User: The target is the thiol:disulfide interchange protein DsbD from Pirellulaceae: MVSLFLAAVLATVVSDQPVTQQNYAQAYQSAHDEGKPLVVVVGAEWCPACVTLKEQTIAQMKAEGEFSEVSMAIVDQDAEPALAAQLKRGQSIPQIIVFSPQTSGGWKRTQMTGFQTRATIRTVLKRAKQRILGS

The starting design is a 72-residue minibinder: QKKHKKKVLLKNGNQAVEEDDPEDDKETAIEIGILIIIAIQEANKSGKSKNKKWAKKMYKEALKIIKKALNQ

Folding the sequences together gives this model.
Amino acid sequence: MVSLFLAAVLATVVSDQPVTQQNYAQAYQSAHDEGKPLVVVVGAEWCPACVTLKEQTIAQMKAEGEFSEVSMAIVDQDAEPALAAQLKRGQSIPQIIVFSPQTSGGWKRTQMTGFQTRATIRTVLKRAKQRILGS
Amino acid sequence: QKKHKKKVLLKNGNQAVEEDDPEDDKETAIEIGILIIIAIQEANKSGKSKNKKWAKKMYKEALKIIKKALNQ
């Protein structure tokens, strides 16, 4: 009687984001435990390019399933200034950092500074997934 | 020797620049551990850390990552 669709809808409605300010650490744990790339987006609510990246570019890629095999954290530099400062290379925003697990047990870091198109983000994600599979 | 951080890709034809942090696996592992610590410390400082047991576990994990990397 209960369909998978109905169960999924109810879980979504009842689910609270448990701790949004621990989003980086939770995303790392999921990436590590599942052997997936970790994608971190640094921005601010007052930054128009950051809003476009998050609400259009990333949202569209999520809707098309392009992030289904990664773990993602959004870091607001006004809410988490020390974390954002440690993640950033240079002062610009937005920035996207991709951490890729290695078969050797380590991690690779790819830094993208400034606004990025879907095509560029897709290319970086494909490379990150290929590093994992090429093990 | 050319440092790993200079691997810069201009793939999309726009003003955006892709930088690939090079194969400094030890430094990246240390950075991941530090980022965990900072994230939890900021949540604690702002009073937003509600899961102290999980936070303690993540602190221990971060220290393990850093210690392992420093021993490489």

How does it sit on the target?

Reply: The structures and binding outcomes here are all predictions, with no measurements behind them. The binder's first helix lays Thr28, Ile32, Leu35 and Ile36 across a hydrophobic patch that includes target Tyr24, Tyr28, Phe99 and Trp107. Its Asp25 and Glu31 form salt bridges with target Lys108 and Arg109. From the second helix, Trp54, Met58 and Ile65 rest along target Ala25 to Gln29, while a binder strand pairs Glu18 with target Arg127.

User: What is the expected outcome of editing binder Thr28 to Phe, Ile32 to Leu and Leu35 to Thr?

Reply: Probably greatly diminished binding, so the start remains the running best. All the original residues touch target Phe99 and its neighbours, and the candidate has no reliable pose. Added bulk at 28, altered branching at 32 or polarity at 35 could each spoil the fit.

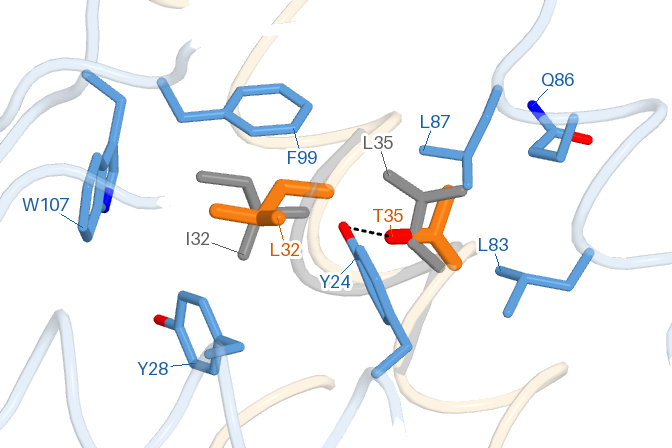
Binder Leu35 to Thr and Ile32 to Leu near target Tyr24, Tyr28, Phe99 and Trp107, with old side chains gray, new ones orange and target residues blue. Dashes in these pictures mark polar contacts in a single prediction; the text goes by what most predictions agree on, which may be fewer bonds.

User: I'm tempted to drop Trp54 to Lys. Would I miss a better binder?

Reply: No, drop it; predicted binding declines. The tryptophan lies against target Ala25 and Gln26 and hydrogen-bonds to Gln29. Lysine holds no lasting contact, the pose shifts, and binder Met58 leaves target Tyr28. A flexible, charged side chain seems a poor substitute here.

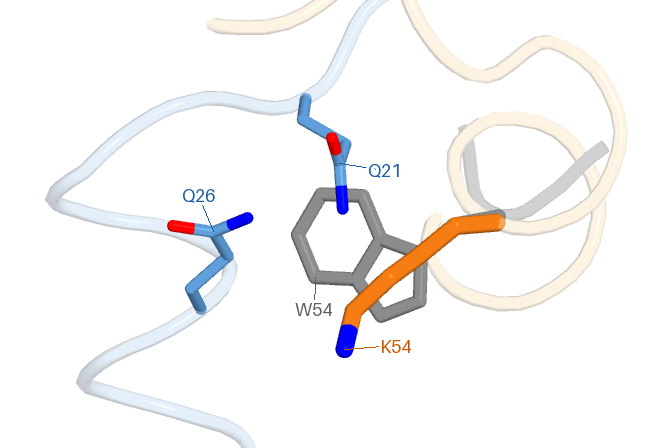
Binder Trp54 to Lys near target Gln21 and Gln26, with the old binder overlaid on the new pose.

User: Imagine changing only Lys57 to Arg. How would affinity compare?

Reply: Predicted affinity is comparable, and the edit is set aside. Either side chain only grazes target Gln29 from the second helix, and the positive charge is preserved.

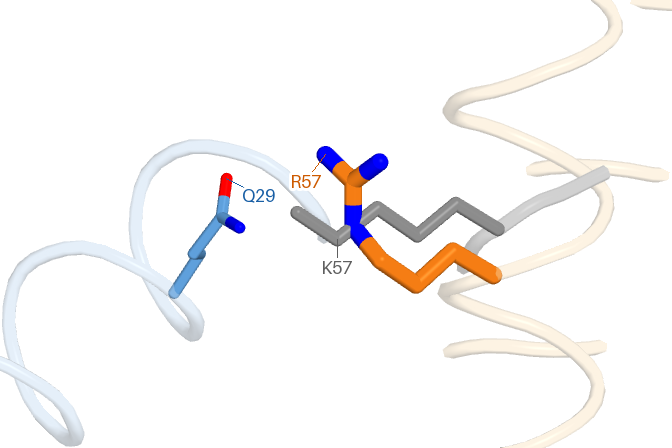
Binder Lys57 to Arg beside target Gln29.

User: Does Ala62 to Gly undermine what the running best does well?

Reply: No, it improves predicted binding and joins the running best. Neither residue at this second-helix position has a steady target contact, and binder Asn12 loses its hydrogen bond to target Thr120. The contacts don't explain the gain.

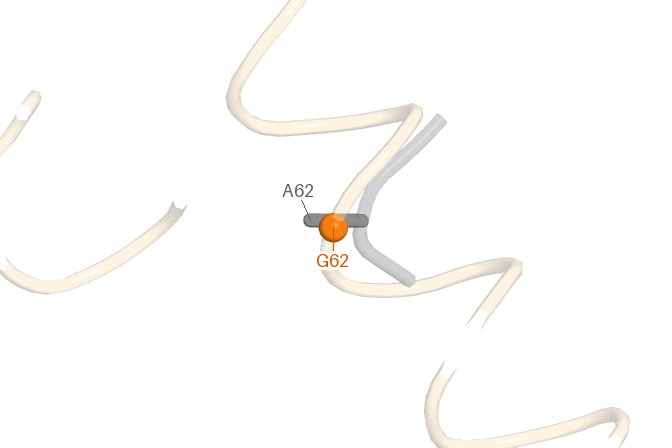
Binder Ala62 to Gly, with no target residue close enough to draw.

User: How would Ile36 to Tyr change engagement with the target?

Reply: Modelled engagement is about unchanged, so Ile36 stays. Tyrosine keeps the contact with target Tyr28 and also reaches Ala25, while binder Asp25 gains a backbone hydrogen bond with target Trp107. However, binder Ile34, Leu35 and Trp54 each lose some packing, so the gains and losses may cancel.

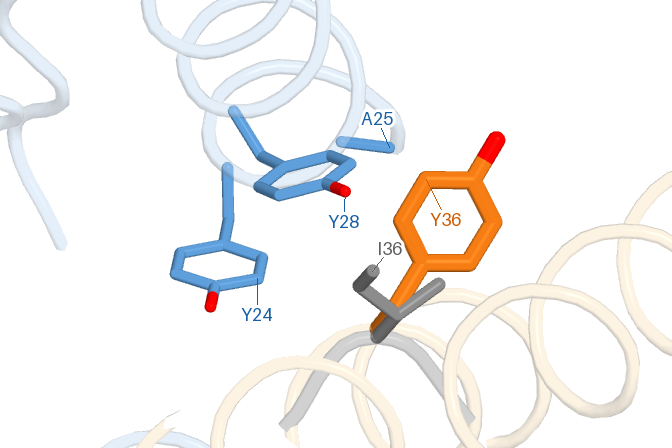
Binder Ile36 to Tyr beside target Tyr24, Ala25 and Tyr28.

User: True or false: combining Lys6 to His, Ile40 to Gln and Lys50 to Arg strengthens binding.

Reply: False; predicted binding gets weaker, and none is kept. Strand position 6 has no steady contact either way. On the first helix, Gln40 loses isoleucine's light touch on target Gln22 and Ala25, while binder Arg50, in a loop, brushes target Gln26. Binder Ile34 and Trp54 lose packing, but that also happens with Ile36 to Tyr, so the cause is unclear.

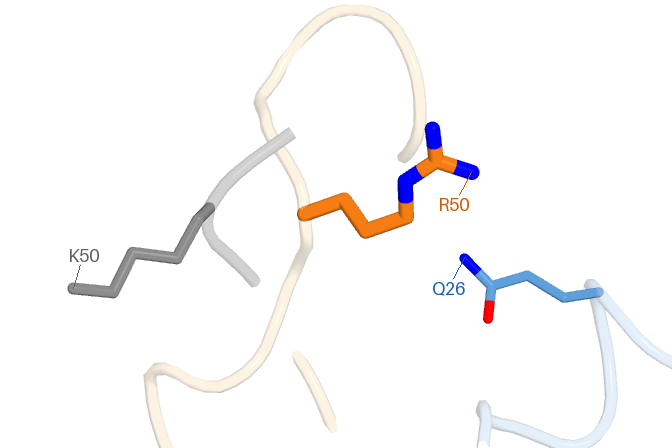
Binder Lys50 to Arg near target Gln26, with the old binder overlaid on the new pose.

User: What should I expect from Gln15 to Tyr, Ile32 to Glu and Asn51 to Asp?

Reply: Probably much weaker binding, so the running best stands. No dependable pose emerges. Beforehand, binder Gln15 only skims the target from a strand and loop residue Asn51 has no steady contact, whereas Ile32 nestles among target Tyr28, Phe99 and Trp107. Burying a charge among those rings is the likeliest problem, though it isn't tested alone.

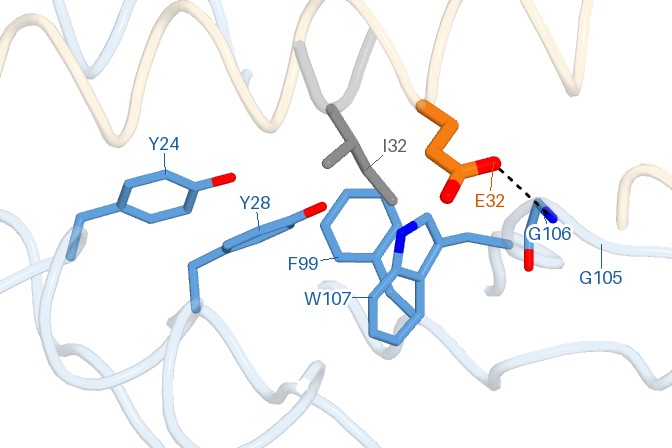
Binder Ile32 to Glu among target Tyr24, Tyr28, Phe99 and Trp107.

User: Would I miss a better binder by skipping Ile32 to Glu with Lys48 to Leu and Lys56 to Met?

Reply: No, skip it; computed binding falls sharply. Again the candidate cannot be placed with confidence. Binder Lys48, in a loop, and Lys56, on the second helix, have no stable contacts to lose. Sharing Glu32 with the previous candidate strengthens the suspicion that the aromatic patch rejects a carboxylate.

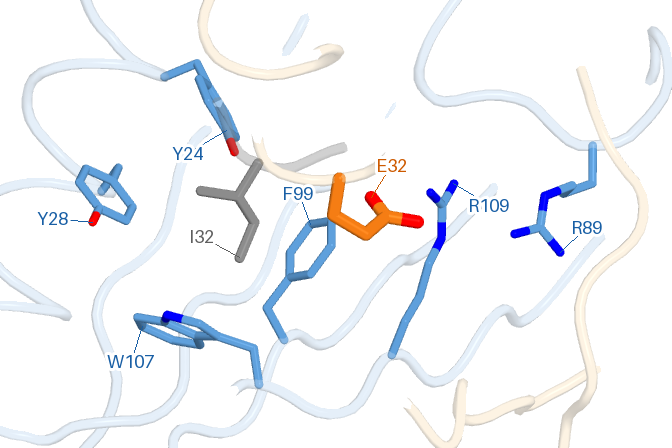
Binder Ile32 to Glu near target Tyr28, Phe99 and Trp107, with the candidate overlaid on the earlier pose.

User: Suppose the only difference is Ser49 to Ile. How does affinity compare?

Reply: Predicted affinity is higher, and Ile49 is carried forward. This loop position trades a faint contact with target Gln22 for faint ones with Pro18 and Val19, and binder Lys50 now settles against target Val19. A nonpolar side chain plausibly suits that nonpolar stretch better than serine does.

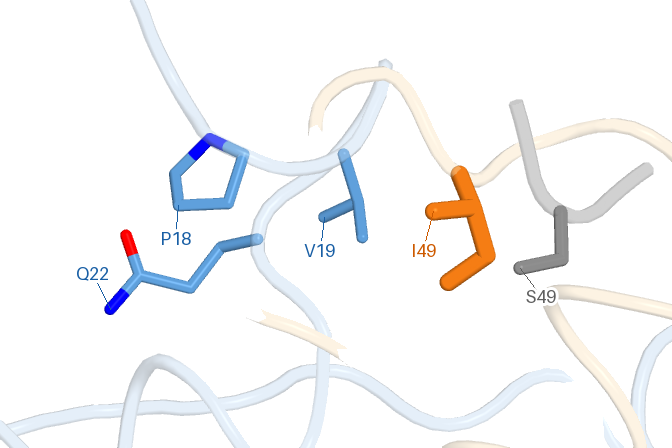
Binder Ser49 to Ile near target Pro18, Val19 and Gln22.

User: Does Gln41 to Ala undermine the running best?

Reply: No, it keeps pace in the predictions, though it isn't adopted. Neither residue at this first-helix position steadily engages the target, so trimming it probably costs the interface little.

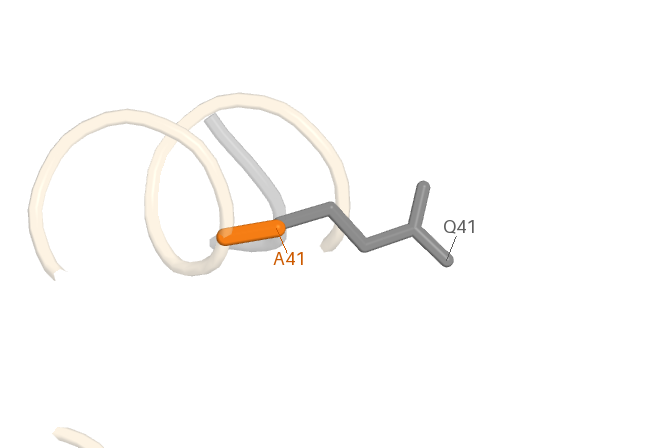
Binder Gln41 to Ala, with no target residue within drawing range.

User: How would Gln15 to Tyr, Glu19 to Asp and Leu35 to Ala change engagement?

Reply: They strengthen modelled engagement, and all enter the running best. The pose shifts. Binder Ala35 keeps target Tyr24 and Leu87 but gives up Leu83, Gln86 and Phe99. In a binder loop, Asp19 retains the backbone pairing with target Arg109, adding a salt bridge to Arg89 and a backbone hydrogen bond to Arg131. Binder Tyr15 brushes only target Gln111, where glutamine skims a wider stretch. A smaller residue at 35 may let the binder reseat, but no edit can take sole credit.

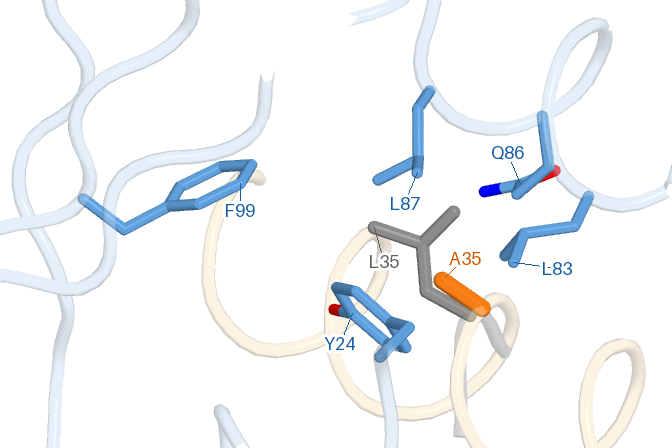
Binder Leu35 to Ala among target Tyr24, Leu83, Gln86, Leu87 and Phe99.

User: True or false: Trp54 to Leu strengthens binding.

Reply: False; predicted binding is essentially unchanged, and Trp54 stays. Leucine merely grazes target Gln26, giving up the packing on Ala25 and the hydrogen bond to Gln29. Those contacts look dispensable here. Lysine's poorer showing may reflect its charge, or the earlier design it sits in.

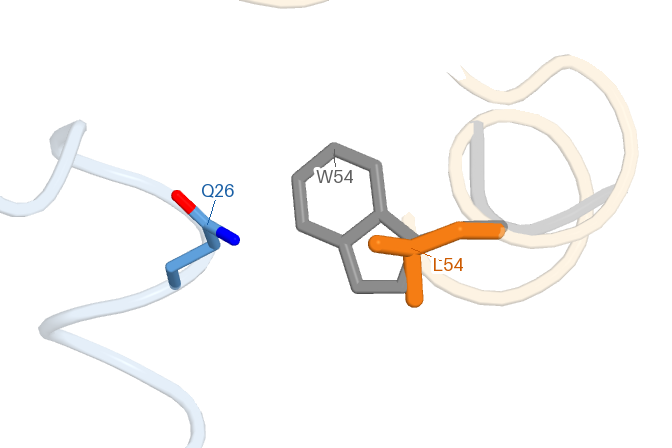
Binder Trp54 to Leu near target Gln26, with the old binder overlaid on the new pose.

User: What is the expected outcome of Ala39 to Arg?

Reply: Probably unchanged binding, so Ala39 remains. From the first helix, arginine keeps alanine's contact with target Leu83, reaches Asn23 and forms a salt bridge with Glu80. The cost of desolvating and ordering a long, charged side chain may offset those additions.

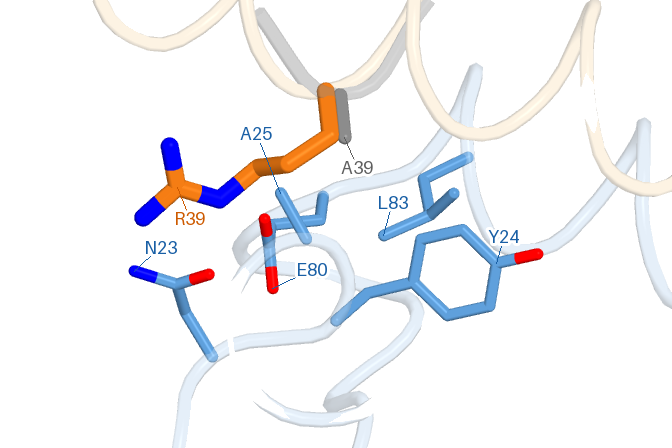
Binder Ala39 to Arg near target Asn23, Glu80 and Leu83.

User: I'm inclined to leave out Val8 to Glu. Would I lose a better binder?

Reply: No, it is predicted to bind about the same, so leave it out. Valine leans on target Arg127 from the first strand, and glutamate forms no lasting salt bridge in its place. Binder Lys5 and Lys6 no longer sit close to target arginines, and binder Glu18 pairs with target Arg131, perhaps compensating for the lost packing.

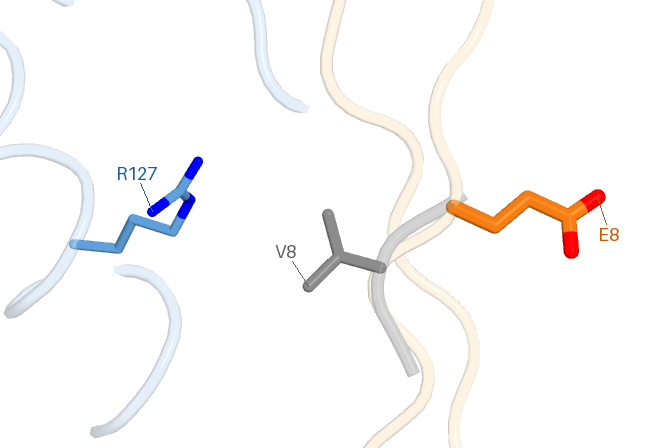
Binder Val8 to Glu beside target Arg127.

User: Picture the running best with just Ile38 to Thr. Where would its affinity fall?

Reply: At roughly the same computed level, and Ile38 is retained. Threonine still meets target Ala82 and Leu83 but no longer Gln86. Its similarly branched shape may preserve enough of this first-helix contact.

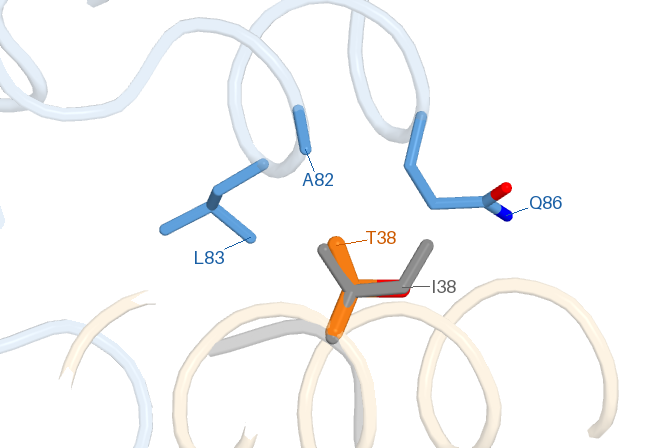
Binder Ile38 to Thr beside target Ala82, Leu83 and Gln86.

User: Does Gln72 to Ser undercut the running best?

Reply: No, predicted binding holds level, and the running best is unchanged. The binder's terminal glutamine only just reaches target Ser104, so serine's loss of that contact probably matters little.

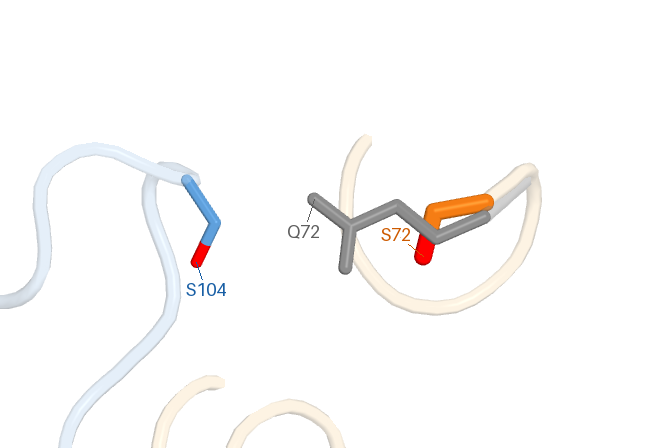
Binder Gln72 to Ser near target Ser104.

User: How would returning Asp19 to Glu affect engagement?

Reply: Modelled engagement stays about the same, and Asp19 remains. Glutamate makes the same salt bridge with target Arg89 and backbone hydrogen bonds with Arg109 and Arg131. This suggests that the earlier combined gain comes from binder Tyr15, Ala35 or both, rather than from shortening this acid.

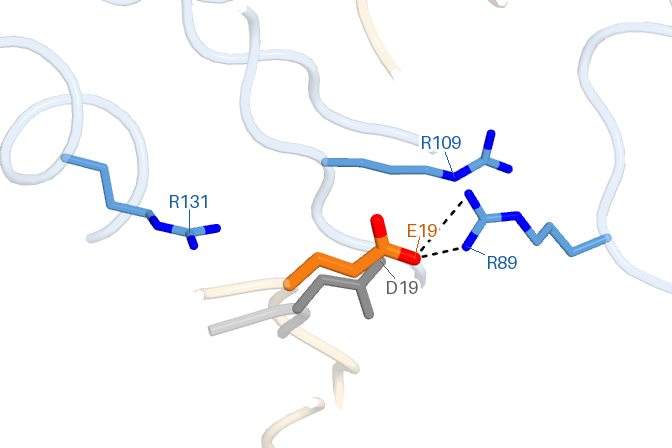
Binder Asp19 to Glu among target Arg89, Arg109 and Arg131.

User: True or false: Leu10 to Ala tightens binding.

Reply: False; expected binding is essentially unchanged, so Leu10 stays. Alanine loses leucine's packing against target Thr120 and Val124, and binder Val8 and Asn12 lose contacts too. Binder Lys6 also leaves the like charge of target Arg127. On balance, this first strand seems to contribute little.

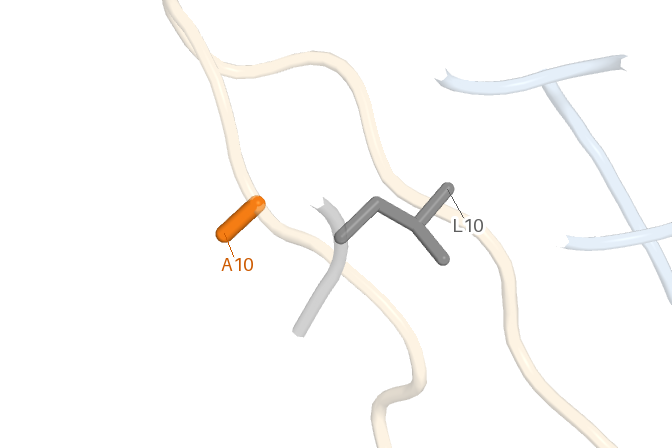
Binder Leu10 to Ala, with the old binder overlaid on the new pose and no target residue near enough to draw.

User: What outcome is expected from Leu10 to Asp, Asp19 to Glu and Ile32 to Pro?

Reply: Probably far weaker binding, and none is carried forward. The pose shifts, binder Asp10 loses target Thr120 and Val124, and binder Glu19 moves to target Thr110 and Arg127, leaving target Arg89 and Arg109 to binder Asp20. Binder Pro32 still touches the aromatic patch, but proline tends to distort helices. Since Glu19 alone is tolerated, Pro32 is the main suspect, although Asp10 may contribute.

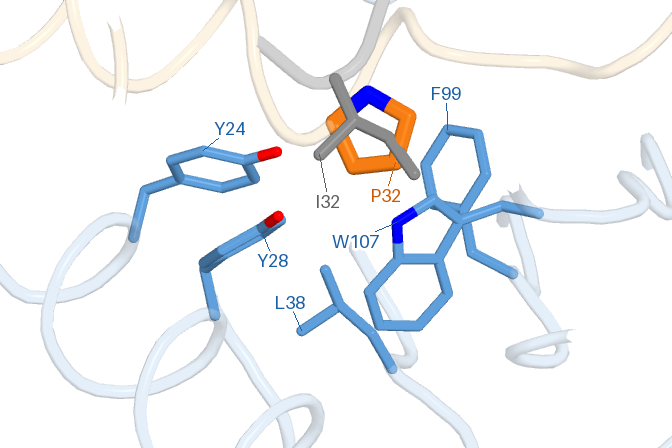
Binder Ile32 to Pro among target Tyr24, Tyr28, Phe99 and Trp107.

User: Which design is best overall?

Reply: The one carrying Gln15 to Tyr, Glu19 to Asp, Leu35 to Ala, Ser49 to Ile and Ala62 to Gly. It is predicted to bind far better than the start, with a confidently modelled interface. Its sequence is: QKKHKKKVLLKNGNYAVEDDDPEDDKETAIEIGIAIIIAIQEANKSGKIKNKKWAKKMYKEGLKIIKKALNQ

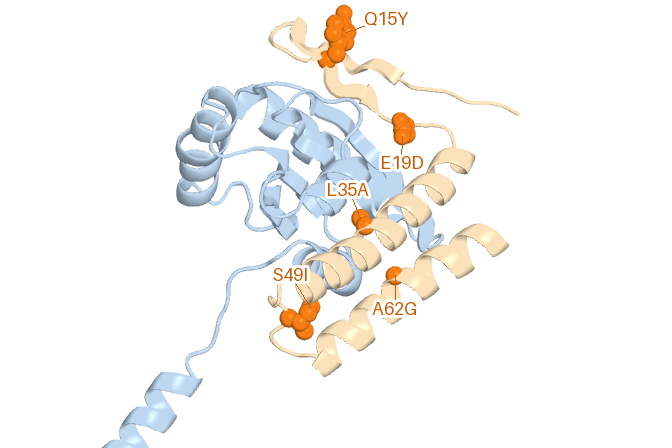
The whole final complex, with the target pale blue, the binder pale orange and side chains that differ from the start as orange spheres.

User: So what does this target want from a binder?

Reply: The predictions favor a helix that sets Thr28 and a nonpolar Ile32 against the patch formed by target Tyr28, Phe99 and Trp107. A small Ala35 fits beside target Tyr24 and Leu87, though its benefit isn't separated from that of binder Tyr15. From the second helix, Met58, Glu61 and Ile65 also cover target Tyr28.

Around that core, acids at binder positions 18, 19, 25 and 31 meet target Arg127, Arg89, Lys108 and Arg109, with Asp or Glu serving equally at 19. Backbone hydrogen bonds join the binder to target Trp107, Arg109 and Gln111. The predictions also favor a nonpolar Ile at binder position 49 and, for unclear reasons, Gly at 62, while position 54 accepts Trp or Leu.

They argue against lysine at binder position 54 and especially against disturbing Ile32: every candidate that changes it fares far worse, although always with other edits present. Extra contacts from larger residues at binder positions 36 and 39 bring no predicted gain.